Nanobody substitutions against an EndoU domain

A phenylalanine sits on one of the target's strands, offering a flat, nonpolar ring in a neighborhood that also includes an arginine and an aspartate. The target is an EndoU domain-containing protein from Enterobacterales, and the binder is a 114-residue nanobody.

Target sequence: MLLTSKSPHPSQVWSTDKVVHAVGDIATAPDTQWFAQTGTGGVYTSKGKPANWVSYETRDGVRTRVVYQPATGKIVIAFPDNGPMPSSYKNIK

Starting nanobody: QVQLVETGGGLVQPGGSLRLSCTASGFTFSSSVMTWYRQAPGKQRELVAVINSSGSATNYTDSVRGRFTISRDNTKNMVYLQMNSLKPEDTAVYYCNVPESDSWGQGTQVTVSS

Here is the predicted structure of the unmutated complex.
Amino acid sequence: MLLTSKSPHPSQVWSTDKVVHAVGDIATAPDTQWFAQTGTGGVYTSKGKPANWVSYETRDGVRTRVVYQPATGKIVIAFPDNGPMPSSYKNIK
Amino acid sequence: QVQLVETGGGLVQPGGSLRLSCTASGFTFSSSVMTWYRQAPGKQRELVAVINSSGSATNYTDSVRGRFTISRDNTKNMVYLQMNSLKPEDTAVYYCNVPESDSWGQGTQVTVSS
């Protein structure tokens, strides 16, 4: 599958004002609980791909799912989400 | 392996409607945010719509707001895009996607021609 040579990671954060504020708070808070969505908690997976970390945090009454990629420093997506987190995600200290 | 198969595209007159479907596998669909993107010839792929894991929250790019509706059926691992009031500028290949993944399907062509 080929997207375009000019858009290798077509990801975007779409949010209300509450979610934008929450993402900023979650991303900078030292006590944010991150989970390994891919890999086992490192910056890269065992296959050498950038790992995805996920957080489910509530700020101002809005539970927000934030997917962060530490290898690139980018938020992959952040969006309100009230669904259960998969039990397979491993906690990252 | 993430697999995404888009269907439902076609040729339609301006003002018409189409419903796109996406069958997803290879990941925990019911816990994932799902998106639709589109790519017109000579343009970069753009995000069109997003839906959270339960379907309780959605958002759209401004040019389709009020005309397109994203929905999902977690029992069937399906995501949908209902497109109403179609315009020539909606002509594109449409892709569903899991934002966390680099995997894309073939897409489905939507052509709106007067």

Both chains are numbered sequentially, with no antibody numbering scheme. The structures and binding changes described here are computed, and experiments might show something different. Each step was made on the parent, meaning the best design up to that point. The starting nanobody could not be placed on the target with confidence.

The first step was S103→R in CDR3, where the serine had no assignable contacts. Computed binding went down. The variant had no reliable placement either, leaving no structural explanation for the arginine's effect.

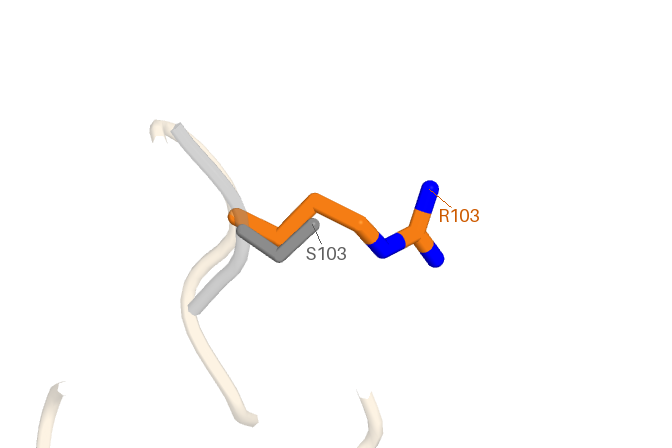
S103→R with the old binder laid onto the new pose, old side chain gray and new orange; target residues, blue in these close-ups, are too distant to appear. The close-ups each come from a single predicted structure, whose polar contacts are dashed; the text goes by what most predictions agree on, which may be fewer bonds.

Next came V50→F in CDR2 with E100→S in CDR3, again with no known contacts for the old residues. The pair lowered computed binding. The pose remained uncertain, and the effect of adding a ring could not be separated from that of removing a charge.

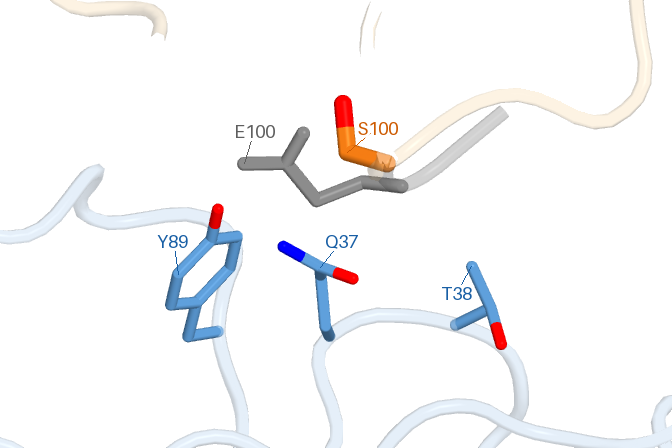
E100→S near target Q37, T38 and Y89, with the old binder laid onto the new pose.

The third step took the same valine, its contacts still undefined, and made V50→I. Computed binding went up, and this design became the parent. A credible pose emerged, with I50 resting against target F79. Isoleucine keeps valine's branched shape and adds one carbon, which may have been just enough to reach the ring.

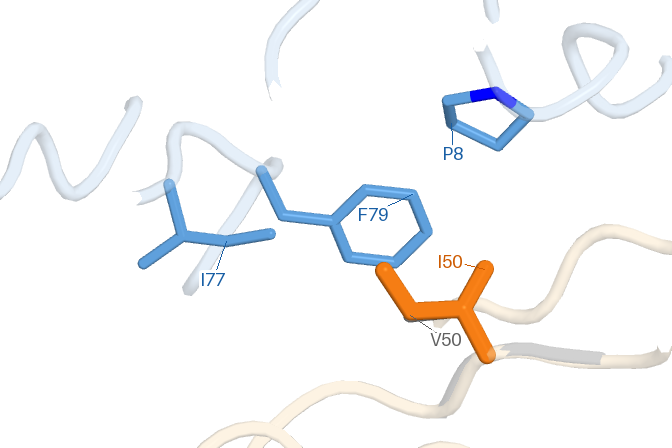
V50→I with target P8, I77 and F79, the old binder laid onto the new pose.

N59→I replaced a CDR2 asparagine that also lay against target F79. Computed binding fell sharply. The variant could no longer be placed reliably, so the cause was unclear, but making a neighbor of F79 more hydrophobic was evidently no guarantee of a gain.

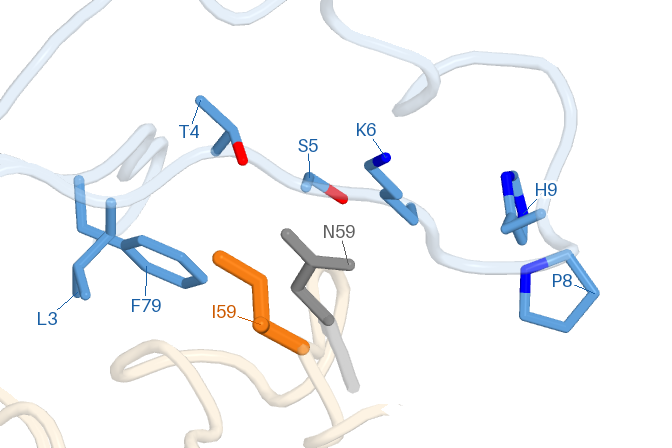
N59→I with target L3, K6, P8 and F79.

E100→Y changed a well-connected CDR3 residue. The glutamate formed a salt bridge with target R65, hydrogen-bonded to Q37, made a backbone hydrogen bond to target N52 and lay against V67 and I77. The result was a large drop in computed binding. No dependable pose remained, probably because tyrosine could neither supply the charge nor fit a space suited to a slender side chain.

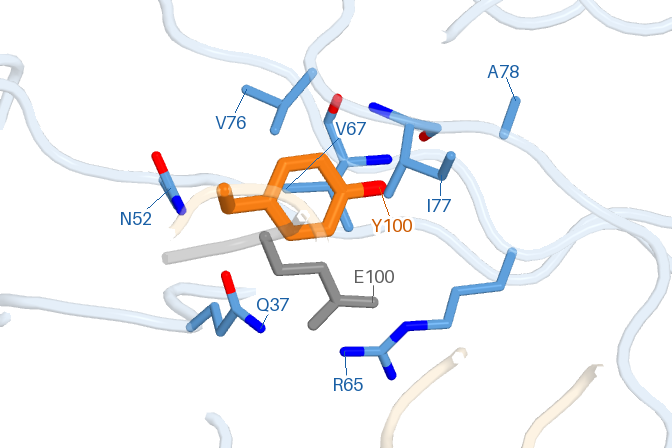
E100→Y laid onto the earlier design's pose, with target Q37, N52, R65, V67 and I77.

In CDR1, V33→F enlarged a residue that only grazed target I77 and F79. Computed binding went down steeply. The pose again became uncertain, suggesting that the valine's light contact did not mean there was room for a ring.

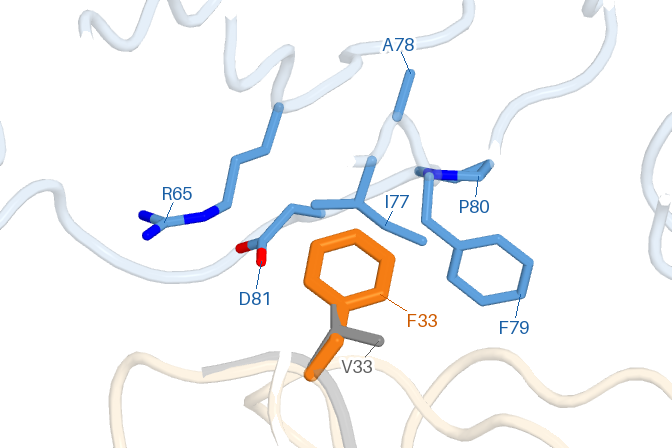
V33→F laid onto the earlier design's pose, with target R65, I77 and F79.

The seventh step combined A57→S, at a CDR2 alanine touching target F79, with E100→D, which shortened the glutamate paired with R65. Computed binding held about level, and the parent stayed. In a shifted pose, S57 still touched F79, and D100 kept the salt bridge and both hydrogen bonds but lost V67 and I77. Binder N52 and S53 picked up contacts with target D81. The shorter acid thus seemed tolerable, although gains elsewhere could have masked a cost.

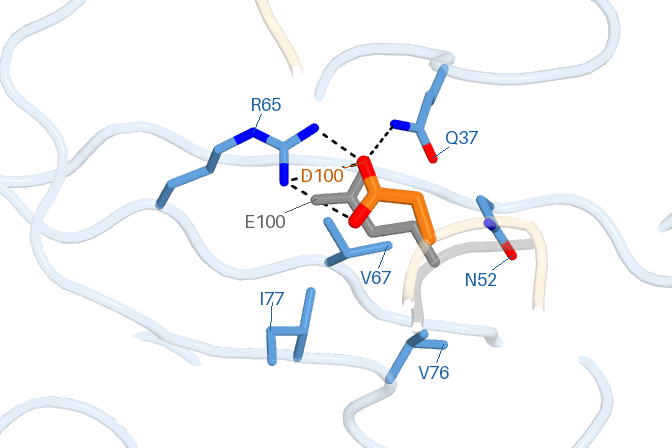
E100→D with target Q37, N52, R65, V67 and I77.

S32→N in CDR1 was then paired with S53→L in CDR2. S32 had no lasting contact, while S53 hydrogen-bonded to target D81. Computed binding rose substantially, and both substitutions passed into a new parent. The pose adjusted, with L53 lying against target R65 and P86 and N32 just brushing Q37. Leucine is well suited to a proline ring and the hydrocarbon stem of an arginine, making it the likelier contributor, though neither change was made alone.

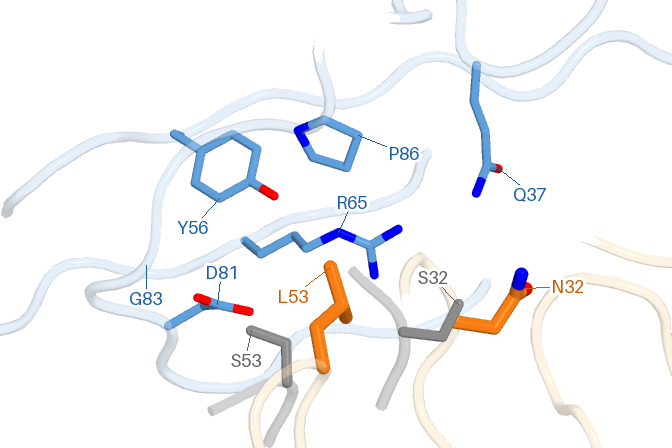
S53→L and S32→N with target Q37, R65, D81 and P86.

N59→I was tried again on this parent, where the asparagine touched target M1, L3 and F79 and hydrogen-bonded to the backbone of L2. Computed binding declined. I59 lay against L3, F79 and P80, but its side chain could not make the hydrogen bond. As the pose moved, binder V33 gained contact with F79 and binder N52 with D81, while S31 and L53 both lost their hold on target R65. Those losses may have outweighed the new packing.

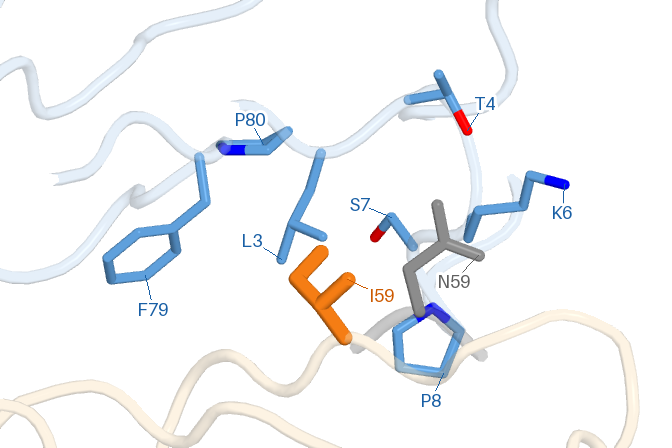
N59→I with target L3, F79 and P80.

The tenth step made L53→R and S56→Y in CDR2. The leucine had packed against target R65 and P86, and the serine had no consistent partner. A large fall in computed binding followed. In the shifted pose, binder Y56 touched target N82, and R53 formed a salt bridge with D81 and a hydrogen bond to the P84 backbone. However, R53 left P86 and brought its positive charge close to R65, which also lost its hydrogen bond from the backbone of binder S31. Repulsion and lost packing plausibly cost more than the new bonds returned.

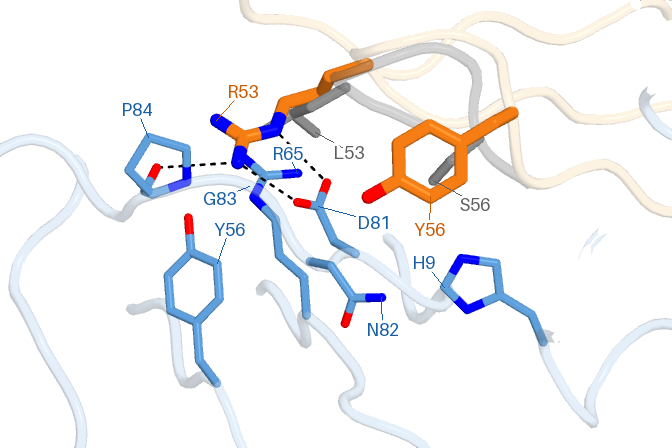
L53→R and S56→Y with target R65, D81, N82 and P84.

L53→Q replaced the same leucine on target R65 and P86, alongside G55→R at a CDR2 glycine with no stable contact. Computed binding dropped heavily. Q53 only skimmed R65, D81, P86 and Y89, and R55 found no steady partner. The pose shifted, bringing binder V33 onto F79 and binder N52 onto D81 but breaking the S31 bond to R65. With no charge at position 53 this time, poorer nonpolar packing was a likely factor, though losing glycine's flexibility could also have mattered.

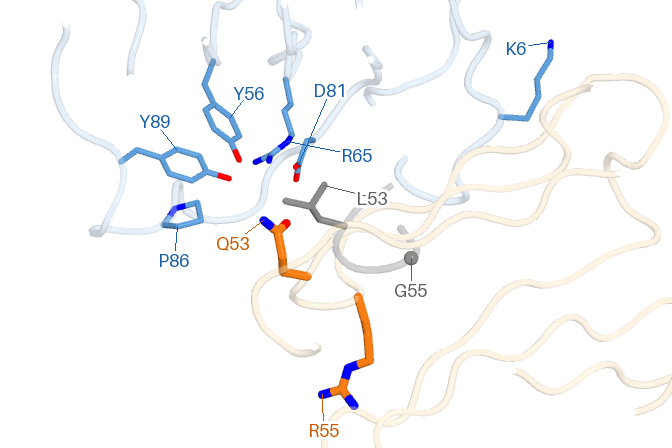
L53→Q and G55→R with target R65, D81, P86 and Y89.

The twelfth step joined A57→S with N59→V. Both old residues touched target F79, and the asparagine also engaged M1, L2 and L3. Computed binding went up, making this the parent. The nanobody took a different pose, in which S57 hydrogen-bonded to the backbone of target N82 and V59 packed on F79 alone. Valine, smaller than the isoleucine tried earlier, may have fitted this arrangement while the serine's hydroxyl secured it. Neither substitution could be credited separately.

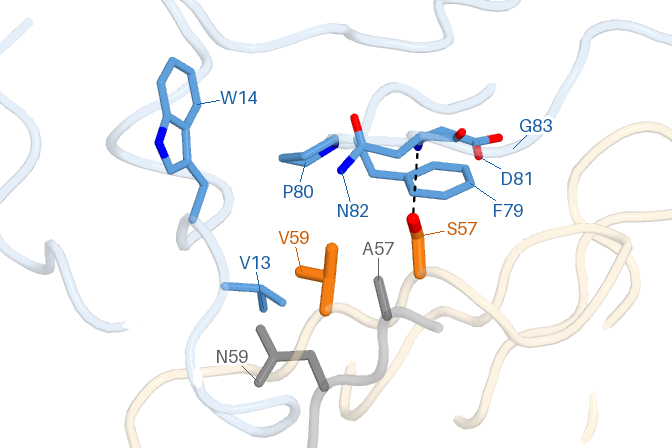
N59→V and A57→S with target W14, F79, D81 and N82.

N52→D in CDR2 and P99→D in CDR3 introduced two acids. Binder N52 had touched target F79 and D81 and hydrogen-bonded to the latter, while P99 rested on I77. Computed binding was much lower. D52 put a negative charge beside D81 and lost the hydrogen bond. D99 bonded to target Q37 and R65, but binder E100 lost its links to Q37 and target N52. The shifted pose also brought binder L47 to target L2 and S57 to D81. Charge repulsion and the displacement of E100 were both plausible causes.

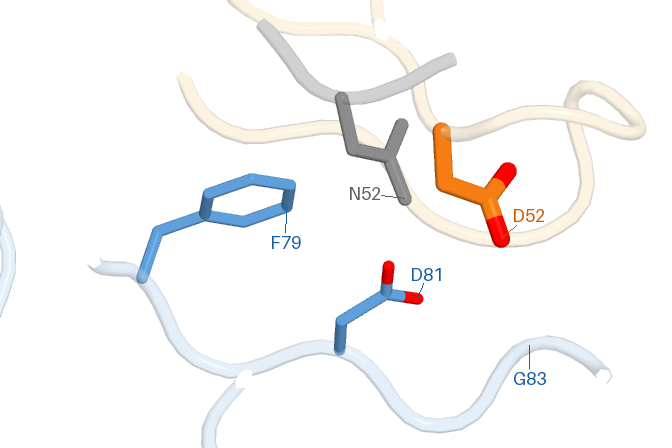
N52→D with target F79, D81 and G83.

V33→M and I50→R lengthened two side chains that met target F79, with V33 also touching R65 and I50 touching I77. Computed binding went down by a wide margin. No trustworthy pose was found. Forcing a charged arginine against a nonpolar surface was a likely problem, though the methionine may have crowded the interface too.

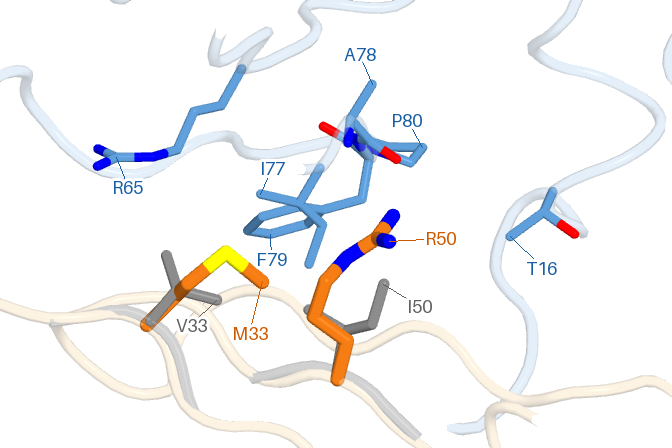
I50→R and V33→M laid onto the earlier design's pose, with target R65, I77 and F79.

V59→W and P99→D replaced the valine on target F79 and the proline on I77. Together they cut computed binding severely. The pose moved, W59 lay against target L3 instead of F79, and binder N52 also left that ring. D99 paired with R65 and made a backbone hydrogen bond to Q37, and binder D102 paired with target K49, but E100 again lost its packing on Q37 and its bond to target N52. The added salt bridges apparently could not make up for the disturbed fit.

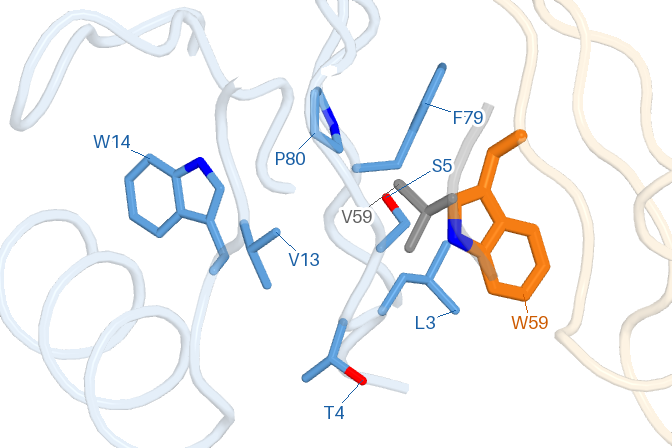
V59→W with target L3, W14, F79 and P80.

L53→R was then made alone, in a parent whose leucine packed on target P86. Computed binding fell a long way. R53 still touched P86 in a shifted pose, so the contacts did not explain the size of the loss. The result did isolate position 53, supporting the inference that it favors a compact nonpolar side chain.

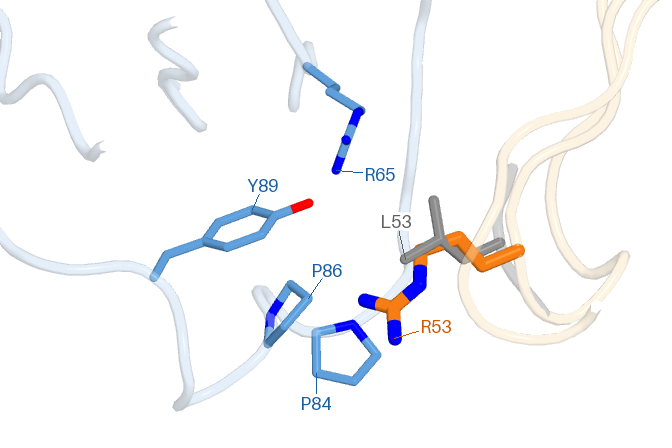
L53→R with target R65, P84, P86 and Y89.

T58→Y altered a CDR2 threonine that had no persistent target contact. Computed binding was essentially unchanged, and the parent was kept. Although the pose shifted, the tyrosine found no lasting partner either, which probably explains its lack of effect.

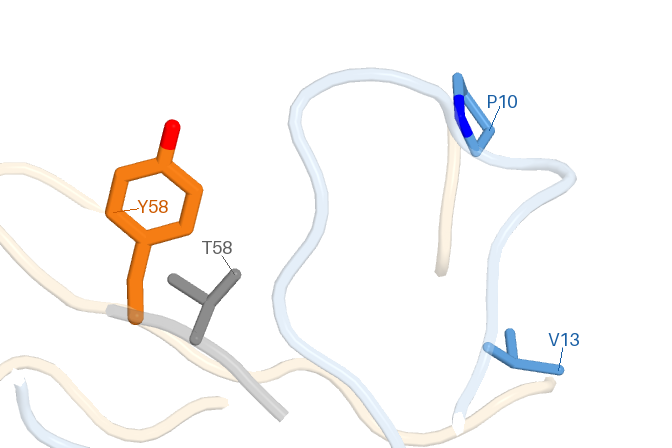
T58→Y with target P10 and V13.

The best design came from the twelfth step and carried S32→N, V50→I, S53→L, A57→S and N59→V. Its computed binding was far above that of the start, and its interface was predicted with confidence.

Final nanobody: QVQLVETGGGLVQPGGSLRLSCTASGFTFSSNVMTWYRQAPGKQRELVAIINLSGSSTVYTDSVRGRFTISRDNTKNMVYLQMNSLKPEDTAVYYCNVPESDSWGQGTQVTVSS

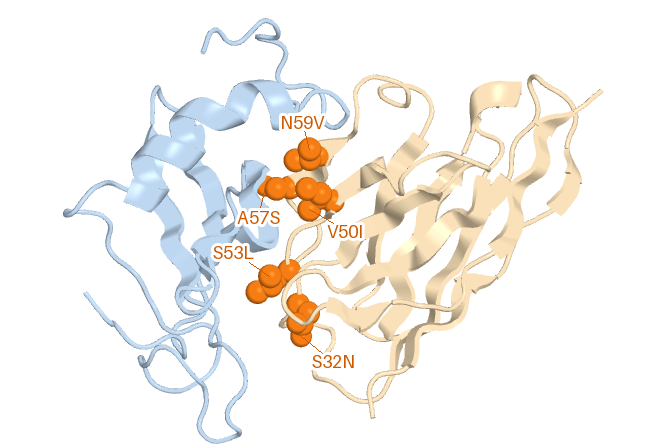
The final complex, target pale blue and binder pale orange, with side chains that differ from the start as orange spheres.

The predictions favor surrounding target F79 and I77 with modestly sized nonpolar side chains. Binder V33, I50 and V59 covered F79, while I50 and P99 covered I77. Every design that put an aromatic ring or a long side chain at 33, 50 or 59 lost computed binding, and even isoleucine at 59 did so twice. At 53, leucine against target P86 was preferred, and designs with arginine or glutamine there fared much worse.

Around this core, the models favor an acid at binder position 100 to pair with target R65 and bond to Q37, with glutamate also reaching V67 and I77. They favor neutral hydrogen-bonding groups toward the target's D81–N82 loop, namely binder N52 for D81 and S57 for the N82 backbone. They argue against like charges beside D81 or R65, and against a second acid at 99, although those changes were only seen in pairs. New salt bridges repeatedly failed to raise computed binding when they came at the expense of existing packing.